# Antibody substitutions against a PIN domain protein

The target was a PIN domain protein from a Geodermatophilaceae toxin system.

Target sequence (residues written without a prefix): MIVLDASALLALIKQEPGWDVVATAAAAEDATVSSVNYSETLQKAARLGVQPELVDSHLDALGITVSQFGRLDARLAASFYRHGSDLSLGDRACLALARNLSSPAYTADRAWLNWASQLAVEVRVIRGAAT

Starting Fv (heavy chain H:, light chain L:, each numbered sequentially): VH: EVQLQQSGPELVKPGASVKISCKASGYDASYHLFNWMKQSPEKSLEWIGEIGLLFGFVTDNQKFKAKATLTVDKSSSTAYMQLKSLTSEDSAVYYCARGSGMYWGQGTSVTVSS VL: DIVLTQSPASLAVSLGQRATISCRASESLSDDGENDLQWYQQKPGQPPKVLIYAASDRDSGVPARFSGSGSGTDFSLNIHPVEEDDIAMYFCQQREFAPLTFGGGTKLEIK

In silico complex, binder last:
């Protein structure tokens, strides 16, 4: 199983750099996104004039599920908080889901690599690697 | 290597319509999004809109909504843009691009003359 | 609509020197620390080519002498050292809010 954050999901939908990494991974394994990150994706899509139906069409076509942000996820996300860190609640929701599922988290945000071992989450960055 | 091949130059009269094609081919033809841009003779660039090959959803610039109609033919991996009610203000080079603008077609010159 | 103001409109630089092109957005492009601003190079008779995406990431195959920086409303493209092959028009584009919009362009020439 793989877990996508909003940036990875948007890259897939808008074919931004790294979209092919996400598409390949989602074809090879079951993929899911937290309902928190799904909401972030819809908000960002709306700014681009992209309707929710288009986002959902991509999820359905690739078999990507939306996972509830439940009490266990919320407790774990809270434990990931560090004063002064750049990890938003949305970031921590994705990382918590990934840890609860013992599955890698896919993101465009290279800063997550600084947290991977500390939070015991495998992080896979989809773009911005060496050119 | 992704290639975008656009249809050839158009010389048309005011009030006419023109339909420009953009065919995707090559190494990674799995790209599904086509964007259209207008470049005026003075080089300014404007985004016209985006269409998806898979589902046909259109996101357009309101400025061009009455002027341009975007369509796709999935079987040929081809996007189309129809420009209608042409005036001299529509004389420009029109580009298609795929994805986030990483690959552009060669451009199609449209000249509207009376 | 987000207006992108490029400056200068024209720039003449000696070979080997630094060229700096500015792009200012009428509203902040920052979203969780990310800025979806692209830089394009367009040579005469050719389509635009992406140089930089996400404000600072070079596209594959773009020489290291091209660099992008900035966040929020203020962005820059730097070319150092300038080479003769860099004679072109340069455009910024924001992709954060529809309609997607471009800067007015900057012409780079060699003295």
């Amino acid at each position: 199983m793989i877990v996508l954050d909003a940036s990875a999901l948007l890259a897939l939908i808008k074919q931004e750099p790294g979209w092919d990494v996400v598409a390949t991974a989602a074809a090879a394994e079951d993929a899911t996104v937290s309902s928190v990150n799904y909401s972030e994706t819809l908000q960002k899509a709306a700014r681009l004039g992209v309707q929710p139906e288009l986002v959902d069409s991509h999820l359905d076509a690739l078999g990507i599920t939306v996972s509830q942000f439940g009490r266990l996820d919320a407790r774990l996300a809270a434990s990931f908080y560090r004063h002064g860190s750049d990890l938003s609640l949305g970031d921590r929701a994705c990382l918590a889901l990934a840890r609860n599922l013992s599955s890698p988290a896919y993101t465009a945000d290279r800063a997550w690599l600084n947290w991977a071992s500390q939070l015991a989450v495998e992080v896979r960055v989809i773009r911005g690697a060496a050119t | 290597e992704v290639q975008l091949q656009q249809s050839g130059p158009e010389l048309v009269k005011p009030g006419a319509s023109v339909k420009i094609s953009c065919k995707a081919s090559g190494y990674d033809a799995s790209y599904h999004l086509f964007n259209w841009m207008k470049q005026s003779p003075e080089k300014s660039l404007e985004w016209i809109g985006e269409i998806g090959l898979l589902f046909g959803f259109v996101t357009d610039n309101q400025k061009f909504k009455a002027k341009a109609t975007l369509t796709v033919d999935k079987s040929s991996s081809t996007a189309y843009m129809q420009l209608k009610s042409l005036t001299s203000e529509d004389s420009a080079v029109y580009y298609c691009a795929r994805g986030s603008g990483m690959y552009w077609g060669q451009g199609t010159s449209v000249t509207v003359s009376s | 609509d987000i207006v992108l103001t490029q400056s200068p409109a024209s720039l003449a630089v000696s070979l080997g020197q630094r060229a700096t092109i500015s792009c200012r957005a009428s509203e902040s492009l920052s979203d969780d620390g990310e800025n979806d601003l692209q830089w394009y190079q367009q040579k005469p008779g050719q389509p635009p080519k992406v140089l930089i995406y996400a404000a600072s990431d070079r596209d594959s195959g773009v020489p290291a002498r091209f660099s992008g920086s900035g966040s929020g409303t203020d962005f820059s493209l730097n070319i150092h050292p300038v080479e003769e092959d860099d004679i072109a028009m340069y455009f910024c584009q924001q992709r954060e809010f529809a309609p997607l919009t471009f800067g007015g362009g900057t012409k780079l020439e060699i003295k």

All structures and binding effects here were predicted by computation, and none was measured experimentally.

## 1. H:Gly99Ser

H:Gly99Ser, in CDR-H3, came out behind the starting design in the prediction. The glycine had grazed target Lys14 and Gln15, and serine only brushed Gln15 and Trp19. Meanwhile H:Tyr31 lost its hold on Trp19 and met Leu62, suggesting that even a small side chain here could disturb a neighbouring loop.

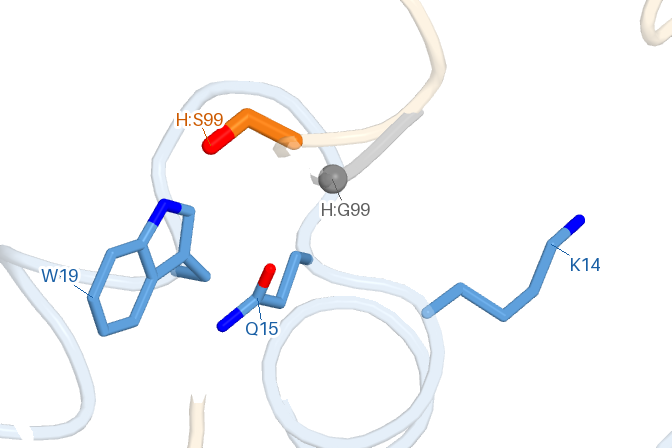
H:Gly99Ser is shown near Lys14, Gln15 and Trp19, with the old residue gray, the new one orange and target residues blue. Each close-up shows one of several predicted models, with close polar atoms joined by dashes; some don't hold up in repeat predictions, and the text doesn't count them.

## 2. H:Asp28Gly

The CDR-H1 mutant H:Asp28Gly scored below the starting design. Neither residue made lasting contact with the target. Hydrogen bonds around Gln15 rearranged, and the one from H:Tyr31 to Trp19 disappeared, perhaps because glycine loosened the loop.

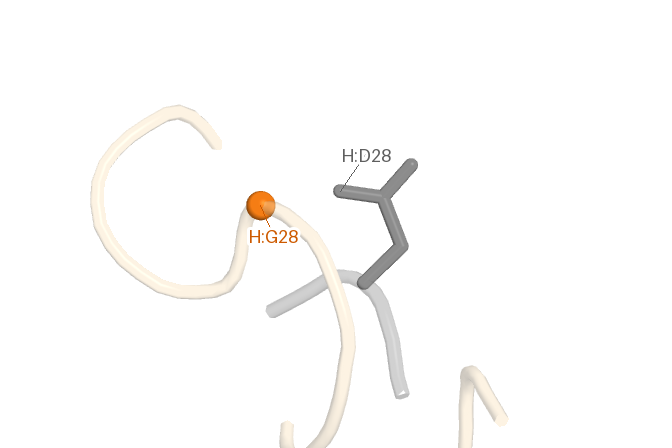
H:Asp28Gly is shown with the old binder overlaid on the new pose and no target residue near enough to draw.

## 3. H:Tyr31Trp/L:Glu96Tyr/L:Phe97Ala

H:Tyr31Trp/L:Glu96Tyr/L:Phe97Ala was expected to be a stronger binder and became the running best. In CDR-H1, tyrosine had rested against Gln15 and Trp19, hydrogen-bonding to the latter. The larger tryptophan reached the helix residues His58 and Leu62 and made a backbone hydrogen bond to Gln15.

In CDR-L3, L:Tyr96 replaced a salt bridge to Arg47 with packing and a backbone hydrogen bond, while L:Ala97 still touched that arginine. L:Asp36 gained its own salt bridge to Arg47 and no longer sat near the like-charged Glu16. Broader nonpolar contact and better charge pairing may both have helped, but no substitution could be credited alone.

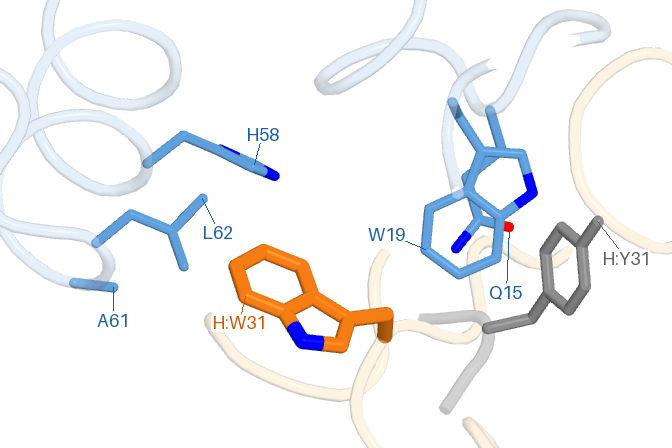
H:Tyr31Trp is shown among Gln15, Trp19, His58, Ala61 and Leu62, with the old binder overlaid on the new pose.

## 4. H:Leu33Thr

With H:Leu33Thr in CDR-H1, the design scored below the running best. Threonine kept the backbone hydrogen bond to Gln15 but lost leucine's packing against Lys14 and Gln15. The shorter, more polar side chain probably could not cover their hydrocarbon stems.

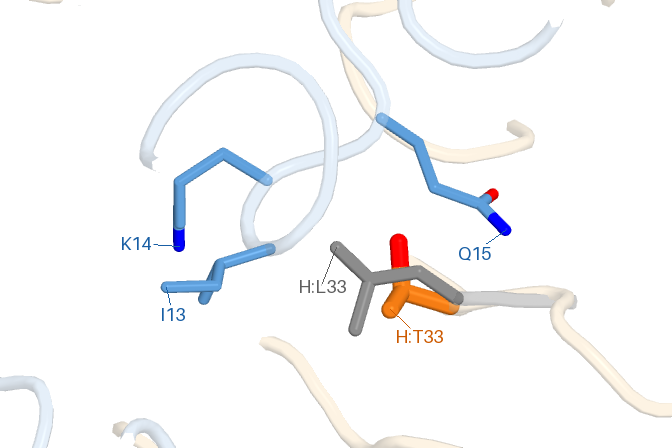
H:Leu33Thr is shown beside Ile13, Lys14 and Gln15.

## 5. L:Glu34Asn/L:Tyr53Phe/L:Ala98Gly

L:Glu34Asn/L:Tyr53Phe/L:Ala98Gly came out about level with the running best and was not kept. In CDR-L1, L:Asn34 gave up a salt bridge to Arg127. Framework L:Phe53 still lay against Pro17 and Arg127 but lacked the hydroxyl that had bonded to the Gly128 backbone. In CDR-L3, L:Gly98 lost contact with Leu48 while retaining its backbone bond to Arg47. Together, the lost interactions appeared to contribute little.

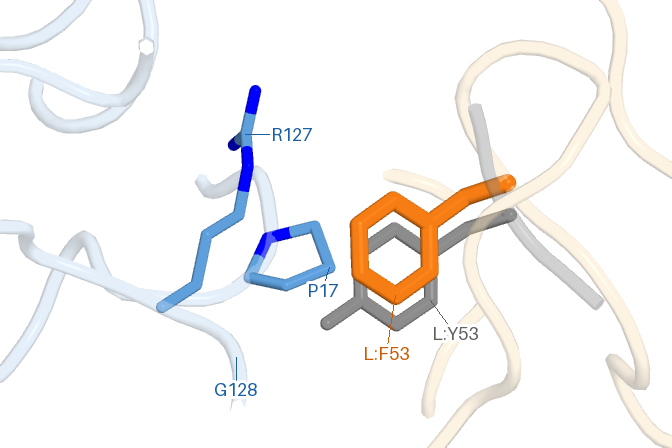
L:Tyr53Phe is shown with Pro17, Arg127 and Gly128.

## 6. H:Phe55Leu

The CDR-H2 substitution H:Phe55Leu was expected to give a weaker binder. Phenylalanine had covered Ser57 and His58, whereas leucine met Leu54 and Ser57, and nearby H:Phe57 lost contact with Glu53. A flat ring seemed to suit this helix face better than a branched chain.

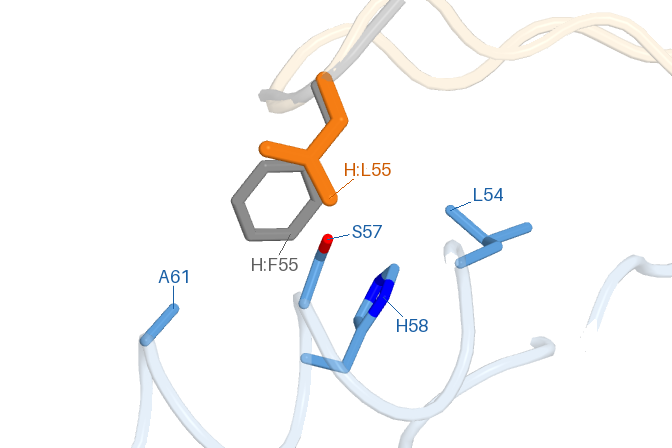
H:Phe55Leu is shown alongside Leu54, Ser57, His58 and Ala61.

## 7. H:Leu33Ile/H:Met102Leu/L:Leu100Val

The prediction put H:Leu33Ile/H:Met102Leu/L:Leu100Val behind the running best. H:Ile33 preserved the contacts with Lys14 and Gln15, and H:Leu102 in CDR-H3 still met Pro17. In CDR-L3, L:Val100 lost a glancing contact with Leu48. Elsewhere, L:Arg95 came near the similarly positive Lys14, and H:Thr59 lost its hydrogen bond to the Gly49 backbone. These indirect changes may have mattered, but the contacts singled out no substitution.

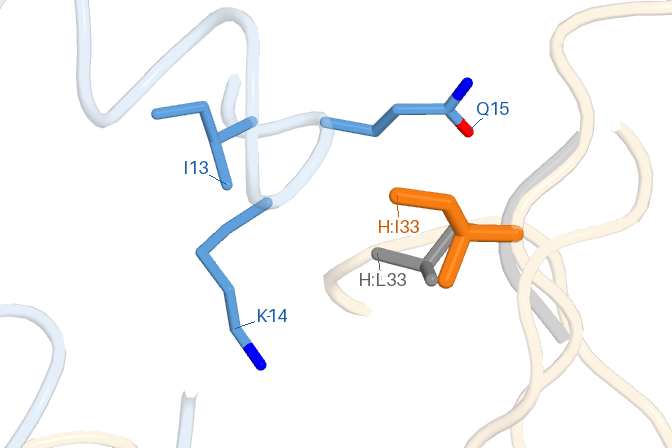
H:Leu33Ile is shown next to Ile13, Lys14 and Gln15.

## 8. H:Phe57Tyr

H:Phe57Tyr, in CDR-H2, scored about the same as the running best and was set aside. The ring stayed against Leu54 but left Glu53, while H:Phe55 picked up Leu54. The added hydroxyl found no hydrogen-bond partner on the target.

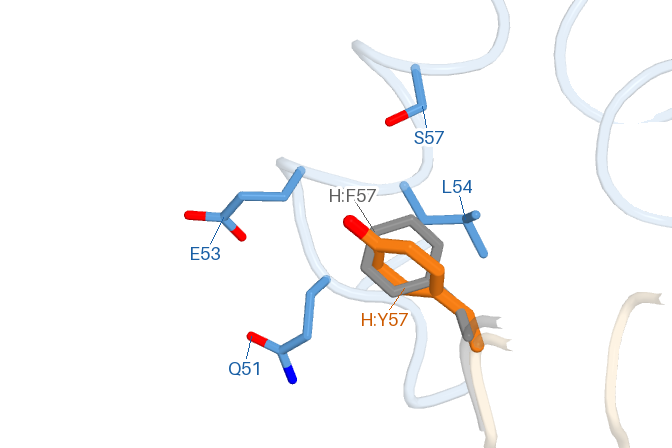
H:Phe57Tyr is shown with Gln51, Glu53, Leu54 and Ser57.

## 9. H:Phe57Glu/L:Glu34Phe/L:Tyr96Lys

Weaker binding was predicted for H:Phe57Glu/L:Glu34Phe/L:Tyr96Lys. H:Glu57 retained contact with Leu54 but lost Glu53. L:Phe34 traded the Arg127 salt bridge for contacts with Ser7, Ala108 and Asp109, and L:Lys96 engaged Arg47 much as tyrosine had. Placing a carboxylate against nonpolar Leu54 was one plausible cost, though it was not tested alone.

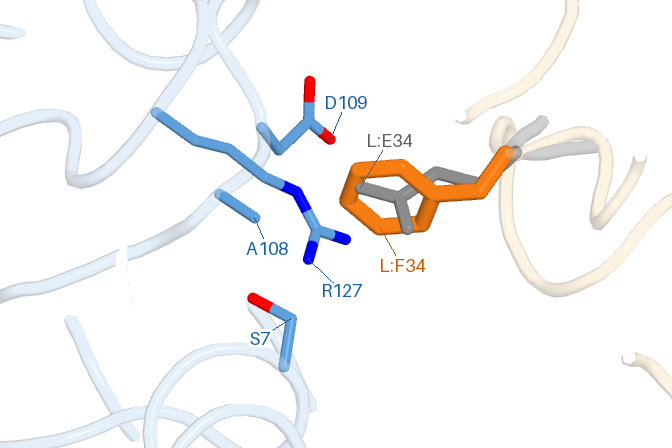
L:Glu34Phe is shown with Ser7, Ala108, Asp109 and Arg127.

## 10. L:Asp57Asn

L:Asp57Asn, in CDR-L2, left the prediction essentially unchanged and was not carried forward. Aspartate had skimmed Gly128, and asparagine also brushed Ala129 and Thr131. Charge seemed to matter little at this loose contact with the target's tail.

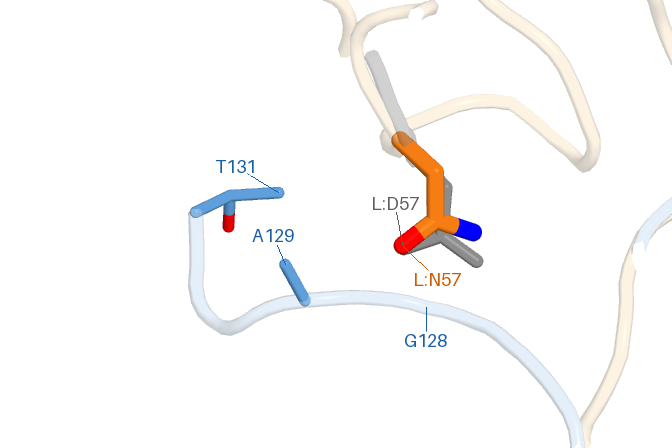
L:Asp57Asn is shown near Gly128, Ala129 and Thr131.

## 11. H:Gly52Tyr

H:Gly52Tyr came out ahead in the prediction and became the running best. This CDR-H2 glycine had made no consistent target contact. Tyrosine nestled against Ile13, Leu54 and His58 and hydrogen-bonded to the Ile13 backbone, while H:Phe55 gained Leu54 and Ala61. The ring apparently filled unused space between helical segments of the target, and this mutant isolated its effect.

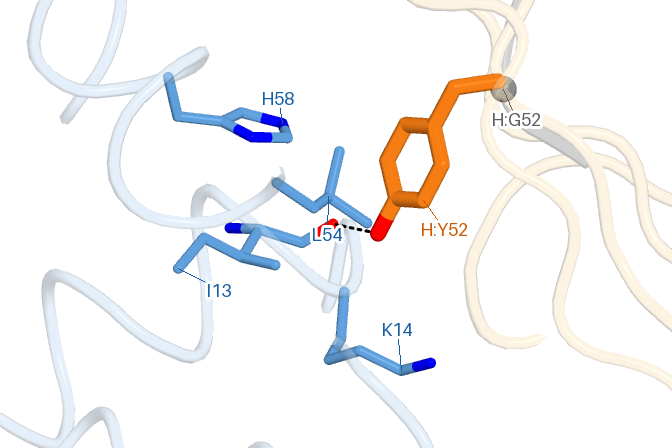
H:Gly52Tyr is shown among Ile13, Lys14, Leu54 and His58.

## 12. H:Tyr52Phe/H:Phe55Leu/H:Phe57Leu

H:Tyr52Phe/H:Phe55Leu/H:Phe57Leu scored below the new running best. H:Phe52 lost both packing and hydrogen bonding with Ile13, H:Leu55 retained only Ser57, and H:Leu57 still met Glu53 and Leu54. In CDR-H1, H:Trp31 lost Trp19 and Leu62, and H:Leu33 lost its bond to Gln15. The result agreed with the earlier cost of H:Phe55Leu, although the other substitutions may have contributed.

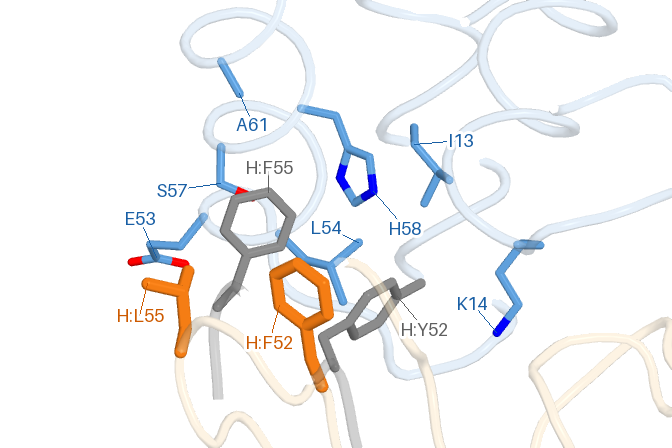
H:Tyr52Phe/H:Phe55Leu is shown with target residues including Ile13, Leu54, Ser57, His58 and Ala61.

## 13. H:Ser100Ala

The CDR-H3 mutant H:Ser100Ala roughly tied with the running best, which stayed in place. Alanine lost serine's side-chain hydrogen bond to the Gln15 backbone, kept the bond between the two backbones, and touched Glu16. H:Arg98 gained a hydrogen bond to Gln15, so the hydroxyl was probably either dispensable or compensated for.

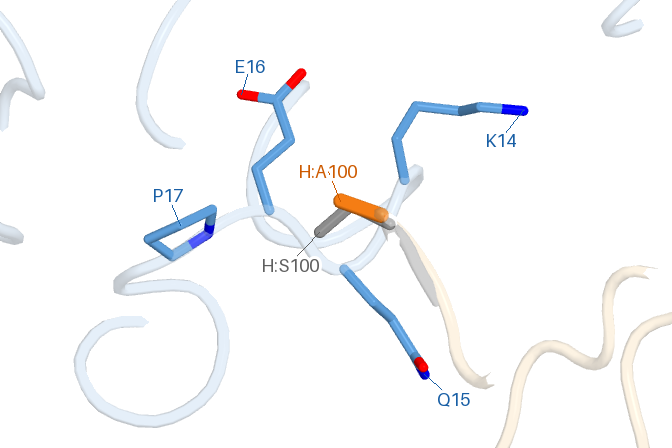
H:Ser100Ala is shown beside Lys14, Gln15, Glu16 and Pro17.

## 14. H:Tyr52His/H:Ser100Ala/L:Tyr96Arg

H:Tyr52His/H:Ser100Ala/L:Tyr96Arg scored about even with the running best and was not adopted. H:His52 kept Leu54 but lost Ile13 and His58, and H:Ala100 behaved as before. L:Arg96 preserved the contacts with Arg47 despite their like charges, and H:Phe57 gained Gln51. The contacts did not explain why the losses cost so little, which cautioned against treating the Ile13 hydrogen bond as essential.

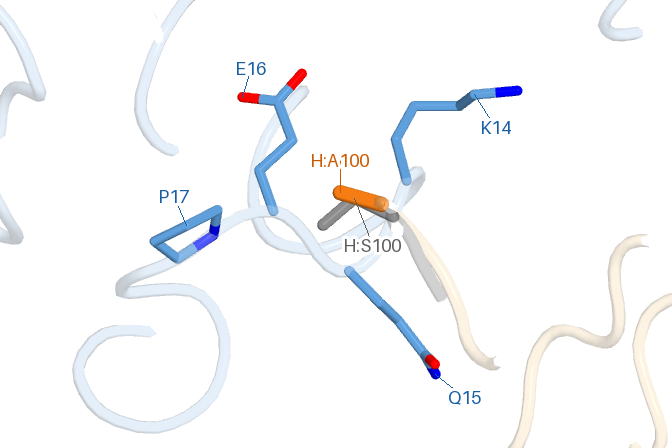
This mutant's H:Ser100Ala substitution is shown with Lys14, Gln15, Glu16 and Pro17.

## 15. H:Leu33Ile/L:Asp36Glu/L:Tyr53Gly

H:Leu33Ile/L:Asp36Glu/L:Tyr53Gly was expected to be a weaker binder than the running best. H:Ile33 kept its packing, but both it and H:Ser100 lost backbone hydrogen bonds to Gln15. In CDR-L1, the longer L:Glu36 lost the Arg47 salt bridge and approached negatively charged Glu16. L:Gly53 no longer reached Pro17. Any of these changes could have contributed.

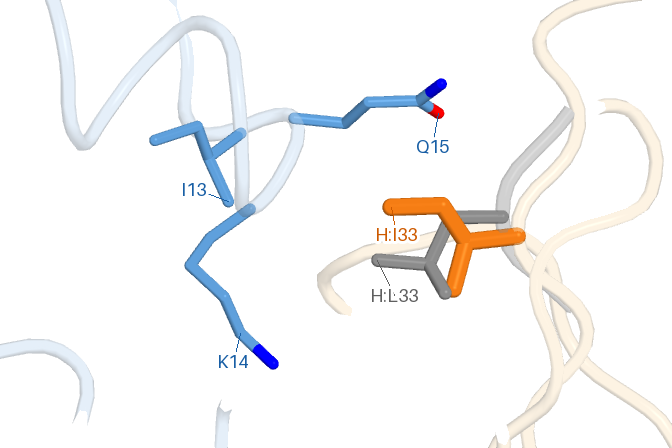
This mutant's H:Leu33Ile substitution is shown with Ile13, Lys14 and Gln15.

## The final design and what the target wanted

Mutant 11 was the overall best and scored far above the start, carrying H:Tyr31Trp/H:Gly52Tyr/L:Glu96Tyr/L:Phe97Ala.

Final sequence: VH: EVQLQQSGPELVKPGASVKISCKASGYDASWHLFNWMKQSPEKSLEWIGEIYLLFGFVTDNQKFKAKATLTVDKSSSTAYMQLKSLTSEDSAVYYCARGSGMYWGQGTSVTVSS VL: DIVLTQSPASLAVSLGQRATISCRASESLSDDGENDLQWYQQKPGQPPKVLIYAASDRDSGVPARFSGSGSGTDFSLNIHPVEEDDIAMYFCQQRYAAPLTFGGGTKLEIK

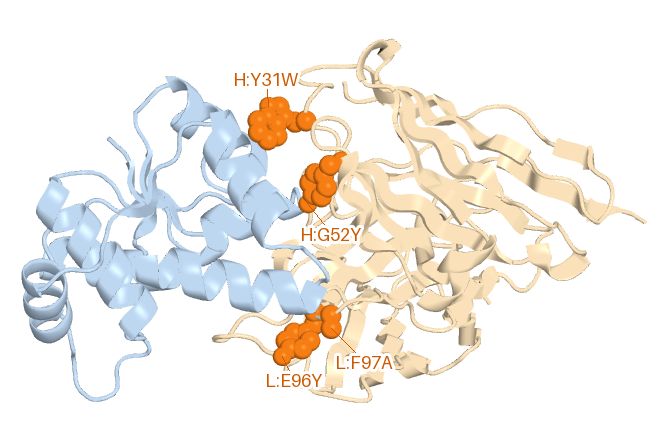
The final complex is shown with the target pale blue, the binder pale orange and side chains that differ from the start as orange spheres.

The predictions favored aromatic side chains along the target helix from Glu53 to Leu62: H:Trp31, H:Tyr52, H:Phe55 and either phenylalanine or tyrosine at H:57. Single substitutions gave the clearest support to H:Tyr52 and H:Phe55, and to H:Leu33 against Lys14 and Gln15.

The favored model also held Gln15 and Arg47 through backbone hydrogen bonds and met positive charges with acidic side chains. H:Glu50 paired with Lys14, L:Asp31 and L:Asp32 with Lys44, and L:Asp31 and L:Asp36 with Arg47. Contacts with the tail from Arg127 onward appeared more forgiving, as did the hydroxyl of H:Ser100.

The predictions disfavored threonine at H:33, leucine at H:55, serine at H:99 and glycine at H:28. On the less certain evidence of combined substitutions, they also argued against isoleucine at H:33, glutamate at H:57 or L:36, and removing the ring at L:53.